Biochemist: How does a small protein grip a surface where greasy side chains sit among arginines and exposed backbone? That is the problem posed by this type IV restriction endonuclease Mrr domain-containing protein.

Target: MRNSSESKEHAELINMMVRHFIGQGARNVRADISGVTTPDVIHGTKQDHVPDLTVDKNGTRIILEAETSSTISDSHTASQWSLFSDAAQKAGGEFHVVVPKGYRGEAQQRATALAIKVHTIWTLS

Starting binder: DLADVFDLELFRTPPGRLEGDGEPPTVVPPARLRPGATPTREQLRELVRRVVARHPEEALAYLVAEFGPEGDPAELRRMVDEVRAE

Modelled complex:
């Protein structure tokens, strides 16, 4: 369970990506933000997950998950990323991740270890 | 004037630079209150008008993400609806 500081960090990453995608002309924006439409549940064989953010950009469905510095290596994250990467691939869409500044390499290492495709890893430089 | 209440210089560049694999960074200016400032309803409404004009379909999601925990999503929704009805 994320503490209050981690919950704020996680929320700010989602907020940043919402503003980014809308600025790029994305539509059908759904996000884990109070007052915004919640993304649809994605059903797995062992566990269902709700992504942090989904958008449609230029006809492509994007599923995006935000991770804090402390959650990239969690087993829960492995379950989420594996499910979302697979769902995106099957729909002809993209799975993206956003992480805090300095954590791009760790996120890439995790995607490699899980043998999944992450189309884009976002971070602040 | 909105500049009296909102820090419009931050509209150009957020703190830090957003980077993604193969995607160019996007500068999406946040609306930020100047320290100690309290916008009038009309000042807030004018900001909402600008966002609605730029992002007609996604204005609410943008505004909620922009204000974060300091925003009131129900009030933002009402104001977006009012602006659209003008």
């Amino acid at each position: 369970m994320r503490n209050s500081s981690e919950s704020k960090e996680h929320a700010e990453l989602i907020n940043m990506m919402v503003r980014h995608f809308i600025g790029q002309g994305a539509r059908n924006v759904r996000a884990d933000i109070s007052g915004v439409t919640t993304p649809d549940v994605i059903h797995g064989t062992k566990q269902d997950h709700v992504p942090d953010l989904t958008v449609d950009k230029n006809g492509t469905r994007i599923i995006l998950e935000a991770e804090t510095s402390s959650t990239i290596s969690d087993s829960h994250t492995a379950s989420q990323w594996s499910l979302f990467s697979d769902a995106a691939q099957k729909a002809g869409g993209e799975f993206h991740v956003v992480v805090p500044k300095g954590y791009r390499g760790e996120a890439q290492q995790r995607a490699t270890a899980l043998a999944i495709k992450v189309h884009t890893i976002w971070t602040l430089s | 004037d909105l500049a009296d209440v909102f820090d419009l210089e931050l509209f150009r560049t957020p703190p830090g630079r957003l980077e993604g694999d193969g995607e160019p960074p996007t500068v999406v200016p946040p609306a930020r209150l100047r320290p100690g400032a309290t916008p009038t309803r009309e000042q807030l409404r004018e900001l909402v008008r600008r966002v609605v004009a730029r992002h007609p379909e996604e204005a609410l999601a943008y505004l909620v993400a922009e204000f974060g925990p300091e925003g009131d999503p129900a009030e933002l929704r009402r104001m977006v609806d009012e602006v659209r009805a003008e």

Structural biologist: It has to cover the nonpolar patches while giving polar groups partners. Every structure and outcome here is computed, with a prediction rather than an assay judging each variant. Replacements are made in the binder and compared with the reference, the best design so far.

Biochemist: What do Arg17→Glu, Glu23→Gly, Glu58→Gln and Leu60→Tyr do together?

Structural biologist: They are expected to reduce affinity. Glu17 keeps the backbone bonds to target Ser125, Gln58 shifts its hydrogen bond from target Asn28 to Val29, and Tyr60 bonds to target Gly35. But Gly23 leaves target Trp122, and Gln58 lacks a charge to complement target Arg27. No single cause is isolated.

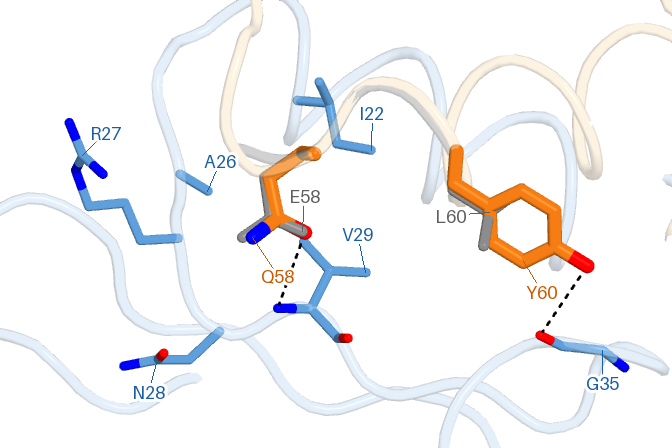
Glu58→Gln and Leu60→Tyr near target Arg27, Val29 and Gly35, with old side chains gray, new ones orange and target residues blue. In every panel, a dashed line is a polar contact in that particular model; the description keeps to bonds found in a majority of the models.

Biochemist: And Glu58→Leu with Glu66→Leu?

Structural biologist: A predicted loss. Leu58 still touches target Ile22 and Val29 but gives up Arg27 and the hydrogen bond to Asn28. Leu66, in helix 3, cannot keep the salt bridge to target Arg19. Leucine may be too nonpolar for these surroundings.

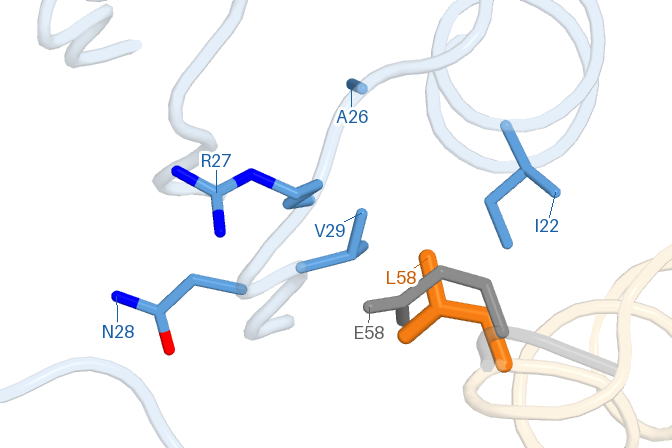
Glu58→Leu beside target Ile22, Arg27, Asn28 and Val29.

Biochemist: What about His55→Met with Glu66→Gln?

Structural biologist: Predicted affinity decreases sharply. Met55, in a loop, rests on target Ile22 as histidine does, while Gln66 touches target Arg19 without a salt bridge. Binder Thr26 and Glu58 also lose packing against target His20 and Arg27, respectively.

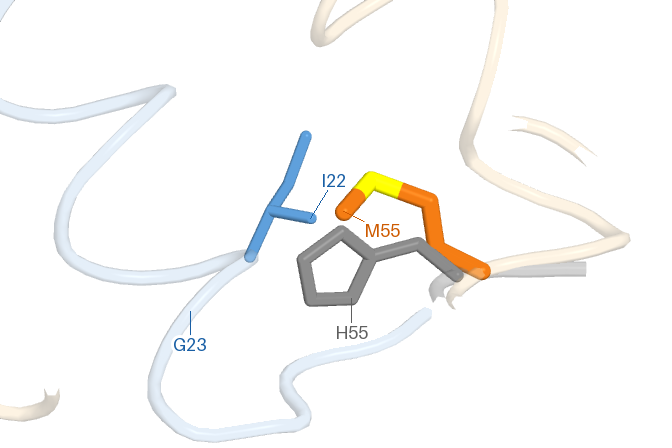
His55→Met beside target Ile22 and Gly23.

Biochemist: Glu23→Ser alone?

Structural biologist: The ranking is essentially unchanged. The shorter side chain no longer reaches target Trp122, so that loop contact seems dispensable.

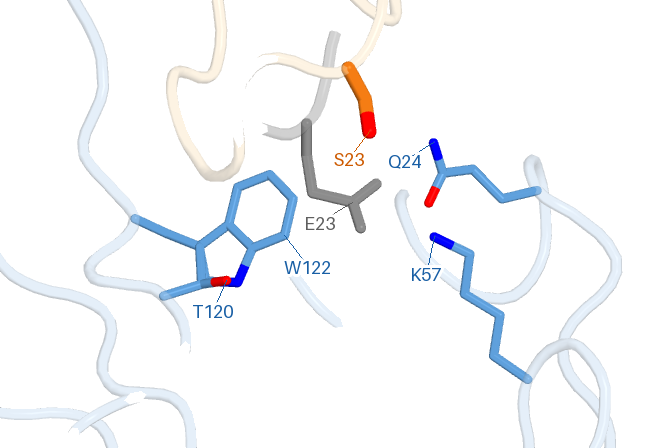
Glu23→Ser near target Thr120 and Trp122.

Biochemist: How do Gly16→Asp, Gly20→Val, Pro30→Thr and Tyr62→Trp fare?

Structural biologist: They are expected to enhance affinity, and this variant becomes the reference. Both loop glycines only graze the target. Now Asp16 meets target Met16 and forms a salt bridge with Arg19, while Val20 covers Thr120 and Trp122 on the target's strand. Thr30 brushes target Arg19, and Trp62 keeps tyrosine's contacts with Arg19 and Ile22. Added charge pairing and nonpolar burial plausibly help, though credit cannot be divided.

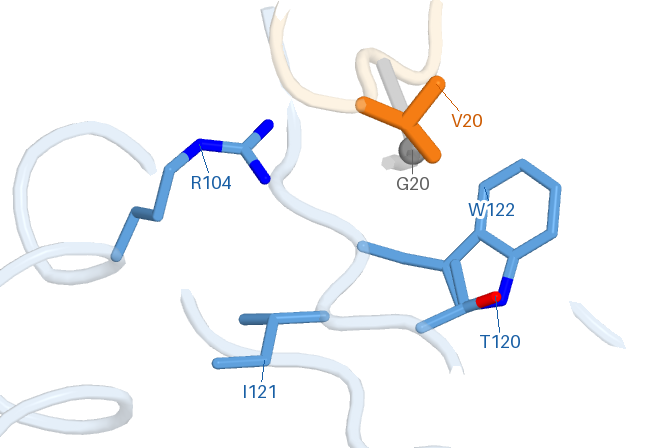
Gly20→Val beside target Thr120 and Trp122.

Biochemist: From there, Glu19→Asp with Glu66→Gln?

Structural biologist: A predicted gain, so both carry forward. Asp19 preserves the hydrogen bonds to target Arg104, Thr123 and Ser125, and binder Leu18 now reaches target Leu124. Gln66 again gives up the salt bridge to target Arg19, which is evidently not essential here. The shorter acid may seat the loop better.

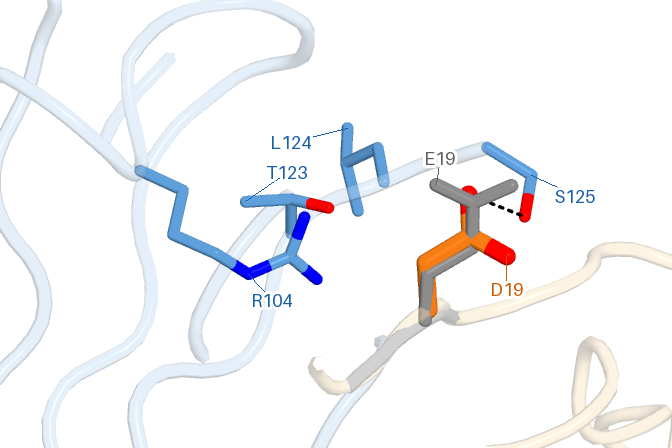
Glu19→Asp among target Arg104, Thr123, Leu124 and Ser125.

Biochemist: Then Gln66→His?

Structural biologist: That ranks worse. Glutamine lies against target Arg19, whereas histidine hardly reaches it, suggesting that a longer, flexible side chain fits better. The binder also loses its Leu18 contact with target Leu124 and its Asp19 bond to Ser125.

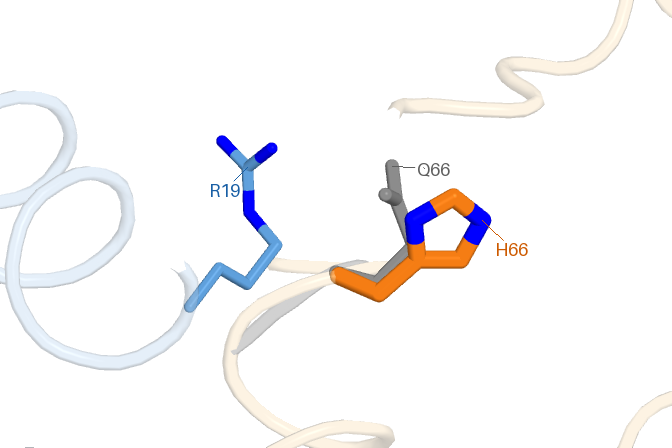
Gln66→His beside target Arg19.

Biochemist: What of Asp16→Glu, Leu18→Tyr, His55→Ile and Val64→Gly?

Structural biologist: A large predicted loss, with a shifted pose. Leu18 nestles among target Met16, Met17, His20, Trp122 and Leu124; tyrosine retains only His20, perhaps being too bulky. Glu16 loses the salt bridge to target Arg19, Ile55 scarcely touches target Ile22, and Gly64 largely releases target Val36. Any of these could contribute.

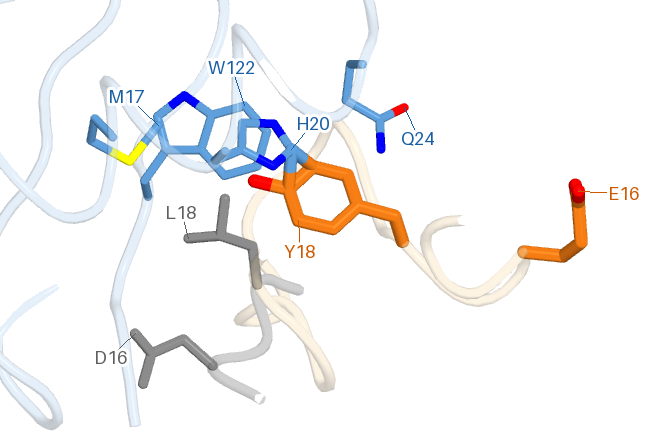
Leu18→Tyr and Asp16→Glu near target Met17, His20 and Trp122, with the old binder laid onto the new pose.

Biochemist: And Val28→Tyr?

Structural biologist: Predicted affinity falls steeply. This loop valine fits against Met16, Arg19 and His20 on the target's helix, but tyrosine keeps only Met16. Neighboring binder Pro29 loses its backbone bond to target Arg19, so the ring probably displaces the loop.

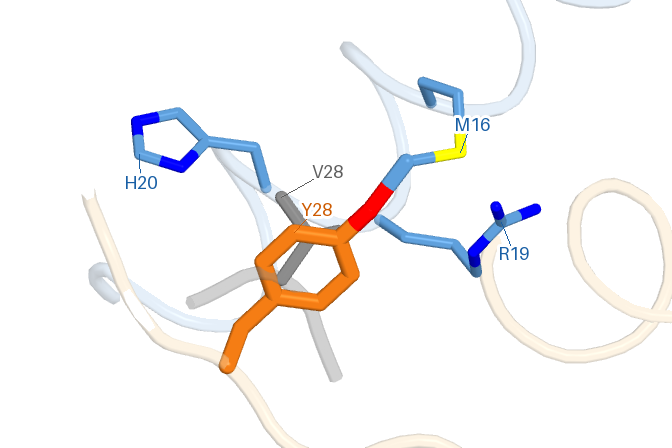
Val28→Tyr beside target Met16, Arg19 and His20.

Biochemist: Take Val20→Ala, Pro25→His, Trp62→Tyr and Ala65→Phe.

Structural biologist: The variant ranks far worse, and the prediction finds no reliable way to place it, so new contacts cannot be read. In the reference, Val20 covers target Trp122 and Ala65 sits against target Asn15 and Val18. Lost burial or crowding by phenylalanine are only guesses.

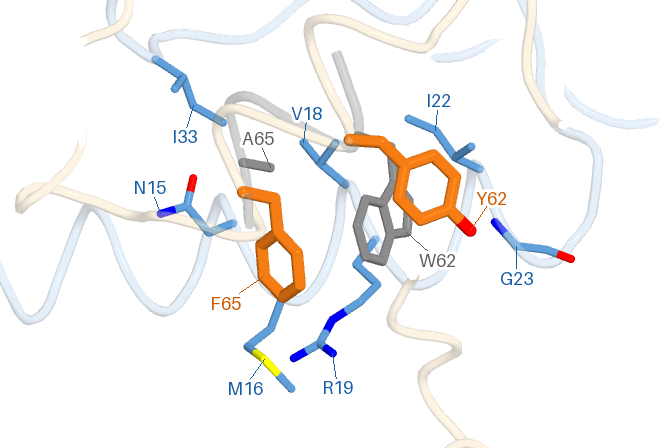
Ala65→Phe and Trp62→Tyr with target Asn15, Val18, Arg19 and Ile22.

Biochemist: His55→Phe?

Structural biologist: Predicted affinity increases, making this the reference. Like the histidine it replaces, phenylalanine lies over target Ile22 and Gly23, and binder Pro29 now touches that glycine too. A flat, nonpolar ring probably suits the patch left open by glycine's missing side chain.

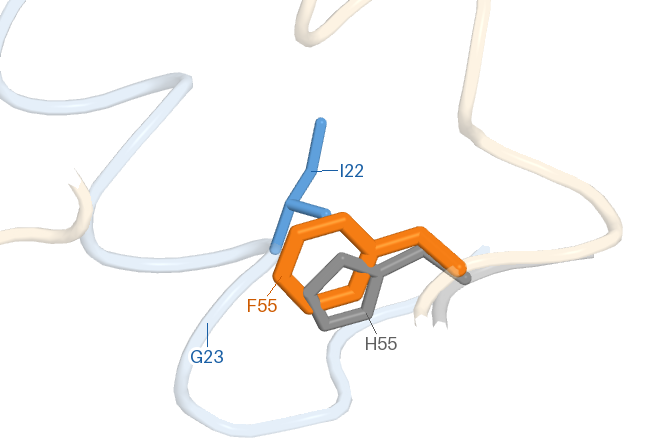
His55→Phe beside target Ile22 and Gly23.

Biochemist: What happens with Ala61→Tyr and Arg77→Ala?

Structural biologist: There is no appreciable predicted change, and neither is kept. Tyr61, in helix 3, retains target Val36 and adds packing on Val29 and hydrogen bonds to Thr37. Ala77, in helix 4, drops a faint contact with target Gly35. The contacts don't explain why nothing is gained.

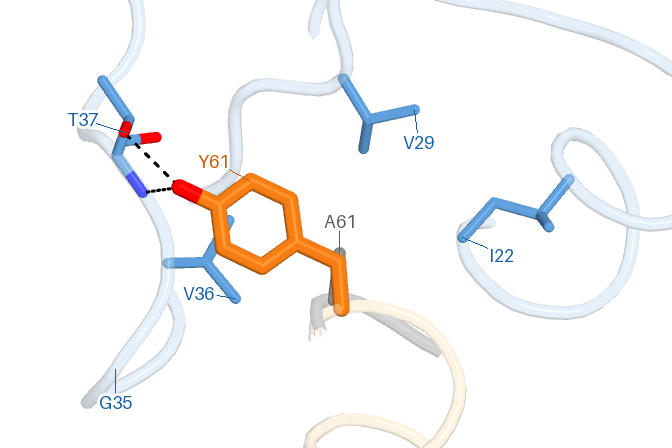
Ala61→Tyr near target Val29, Val36 and Thr37.

Biochemist: Phe55→Met with Glu57→Asp?

Structural biologist: They are expected to reduce affinity greatly. Asp57 maintains the salt bridge to target Arg27, but Met55 holds only target Ile22 and uncovers Gly23. Binder Pro29 also loses its bond to target Arg19. I suspect the missing ring, though it is not isolated.

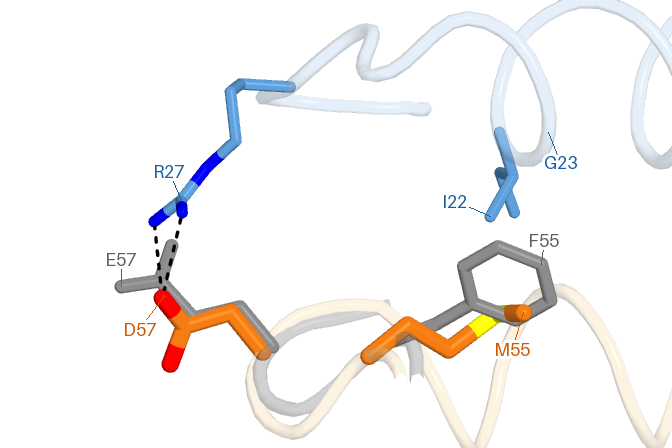
Phe55→Met and Glu57→Asp beside target Ile22, Gly23 and Arg27.

Biochemist: And Pro29→Ala?

Structural biologist: That ranks much worse. Proline touches target Gly23 and bonds through its backbone to Arg19; alanine does neither. Binder Asp16 loses its salt bridge too, and both it and Leu18 leave target Met16. Proline's rigidity probably organizes the whole loop.

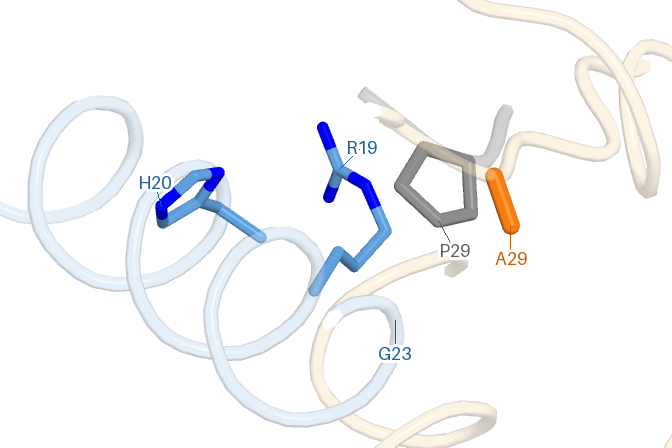
Pro29→Ala near target Arg19, His20 and Gly23.

Biochemist: What does Ala65→Gln do?

Structural biologist: It brings a large predicted loss. Glutamine keeps target Asn15 and Val18 and adds a hydrogen bond to Arg19. However, binder Thr30 loses its own bond to that arginine, and binder Ala61 leaves target Val36. Helix 3 may sit too close here for a large side chain.

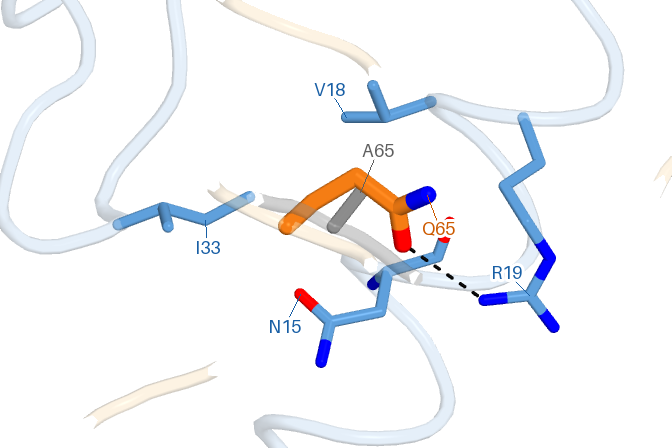
Ala65→Gln among target Asn15, Val18 and Arg19.

Biochemist: How about Asp19→Tyr, Phe55→Ile, Trp62→Tyr and Gln66→Glu?

Structural biologist: Predicted affinity decreases markedly. Tyr19 keeps the backbone bond to target Thr123 but loses the hydrogen bonds to Arg104 and Ser125. Ile55 leaves target Gly23 and only skims Ile22. Tyr62 keeps tryptophan's partners, and Glu66 restores the salt bridge to target Arg19, which fails to rescue the combination.

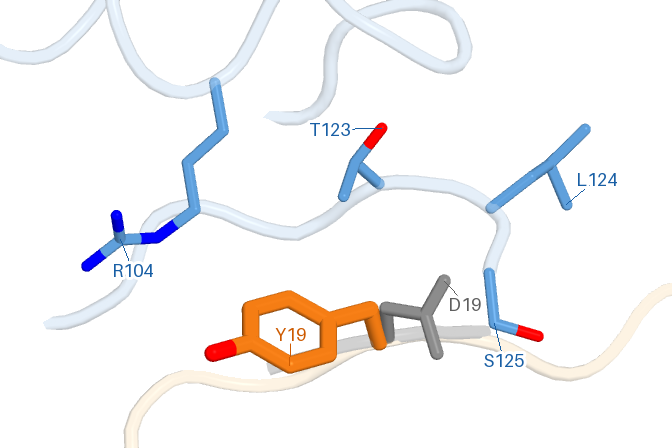
Asp19→Tyr beside target Arg104, Thr123 and Ser125.

Biochemist: Which design comes out best overall?

Structural biologist: The one carrying Gly16→Asp, Glu19→Asp, Gly20→Val, Pro30→Thr, His55→Phe, Tyr62→Trp and Glu66→Gln. It ranks far better than the start, with a confidently predicted interface.

Final binder: DLADVFDLELFRTPPDRLDVDGEPPTVVPTARLRPGATPTREQLRELVRRVVARFPEEALAWLVAQFGPEGDPAELRRMVDEVRAE

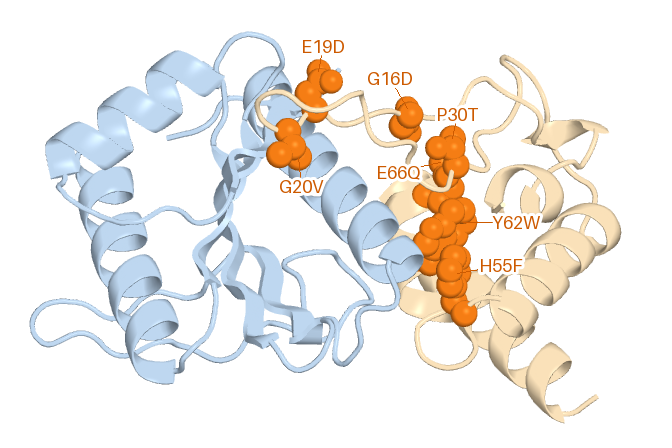
The final complex, with the target pale blue, the binder pale orange and side chains that differ from the start as orange spheres.

Biochemist: So what does this target want from a binder?

Structural biologist: The predictions favor a loop whose backbone, at binder positions 17 and 19, pairs with target Ser125 and Thr123. Along it, Leu18 and Val20 supply compact nonpolar side chains around target Trp122, and short acids sit at 16 and 19, although these preferences come from combined replacements. Better isolated are the binder's small Val28, rigid Pro29 and aromatic Phe55, all against the target's helix.

The best design also keeps binder Glu57 and Glu58 near target Arg27, and Trp62 and Gln66 against target Arg19. The predictions argue against bulk at binder positions 28 and 65, histidine at 66, and losing the rings at 29 or 55. An added hydrogen bond is no guarantee of predicted gain, especially when it disturbs contacts already in place.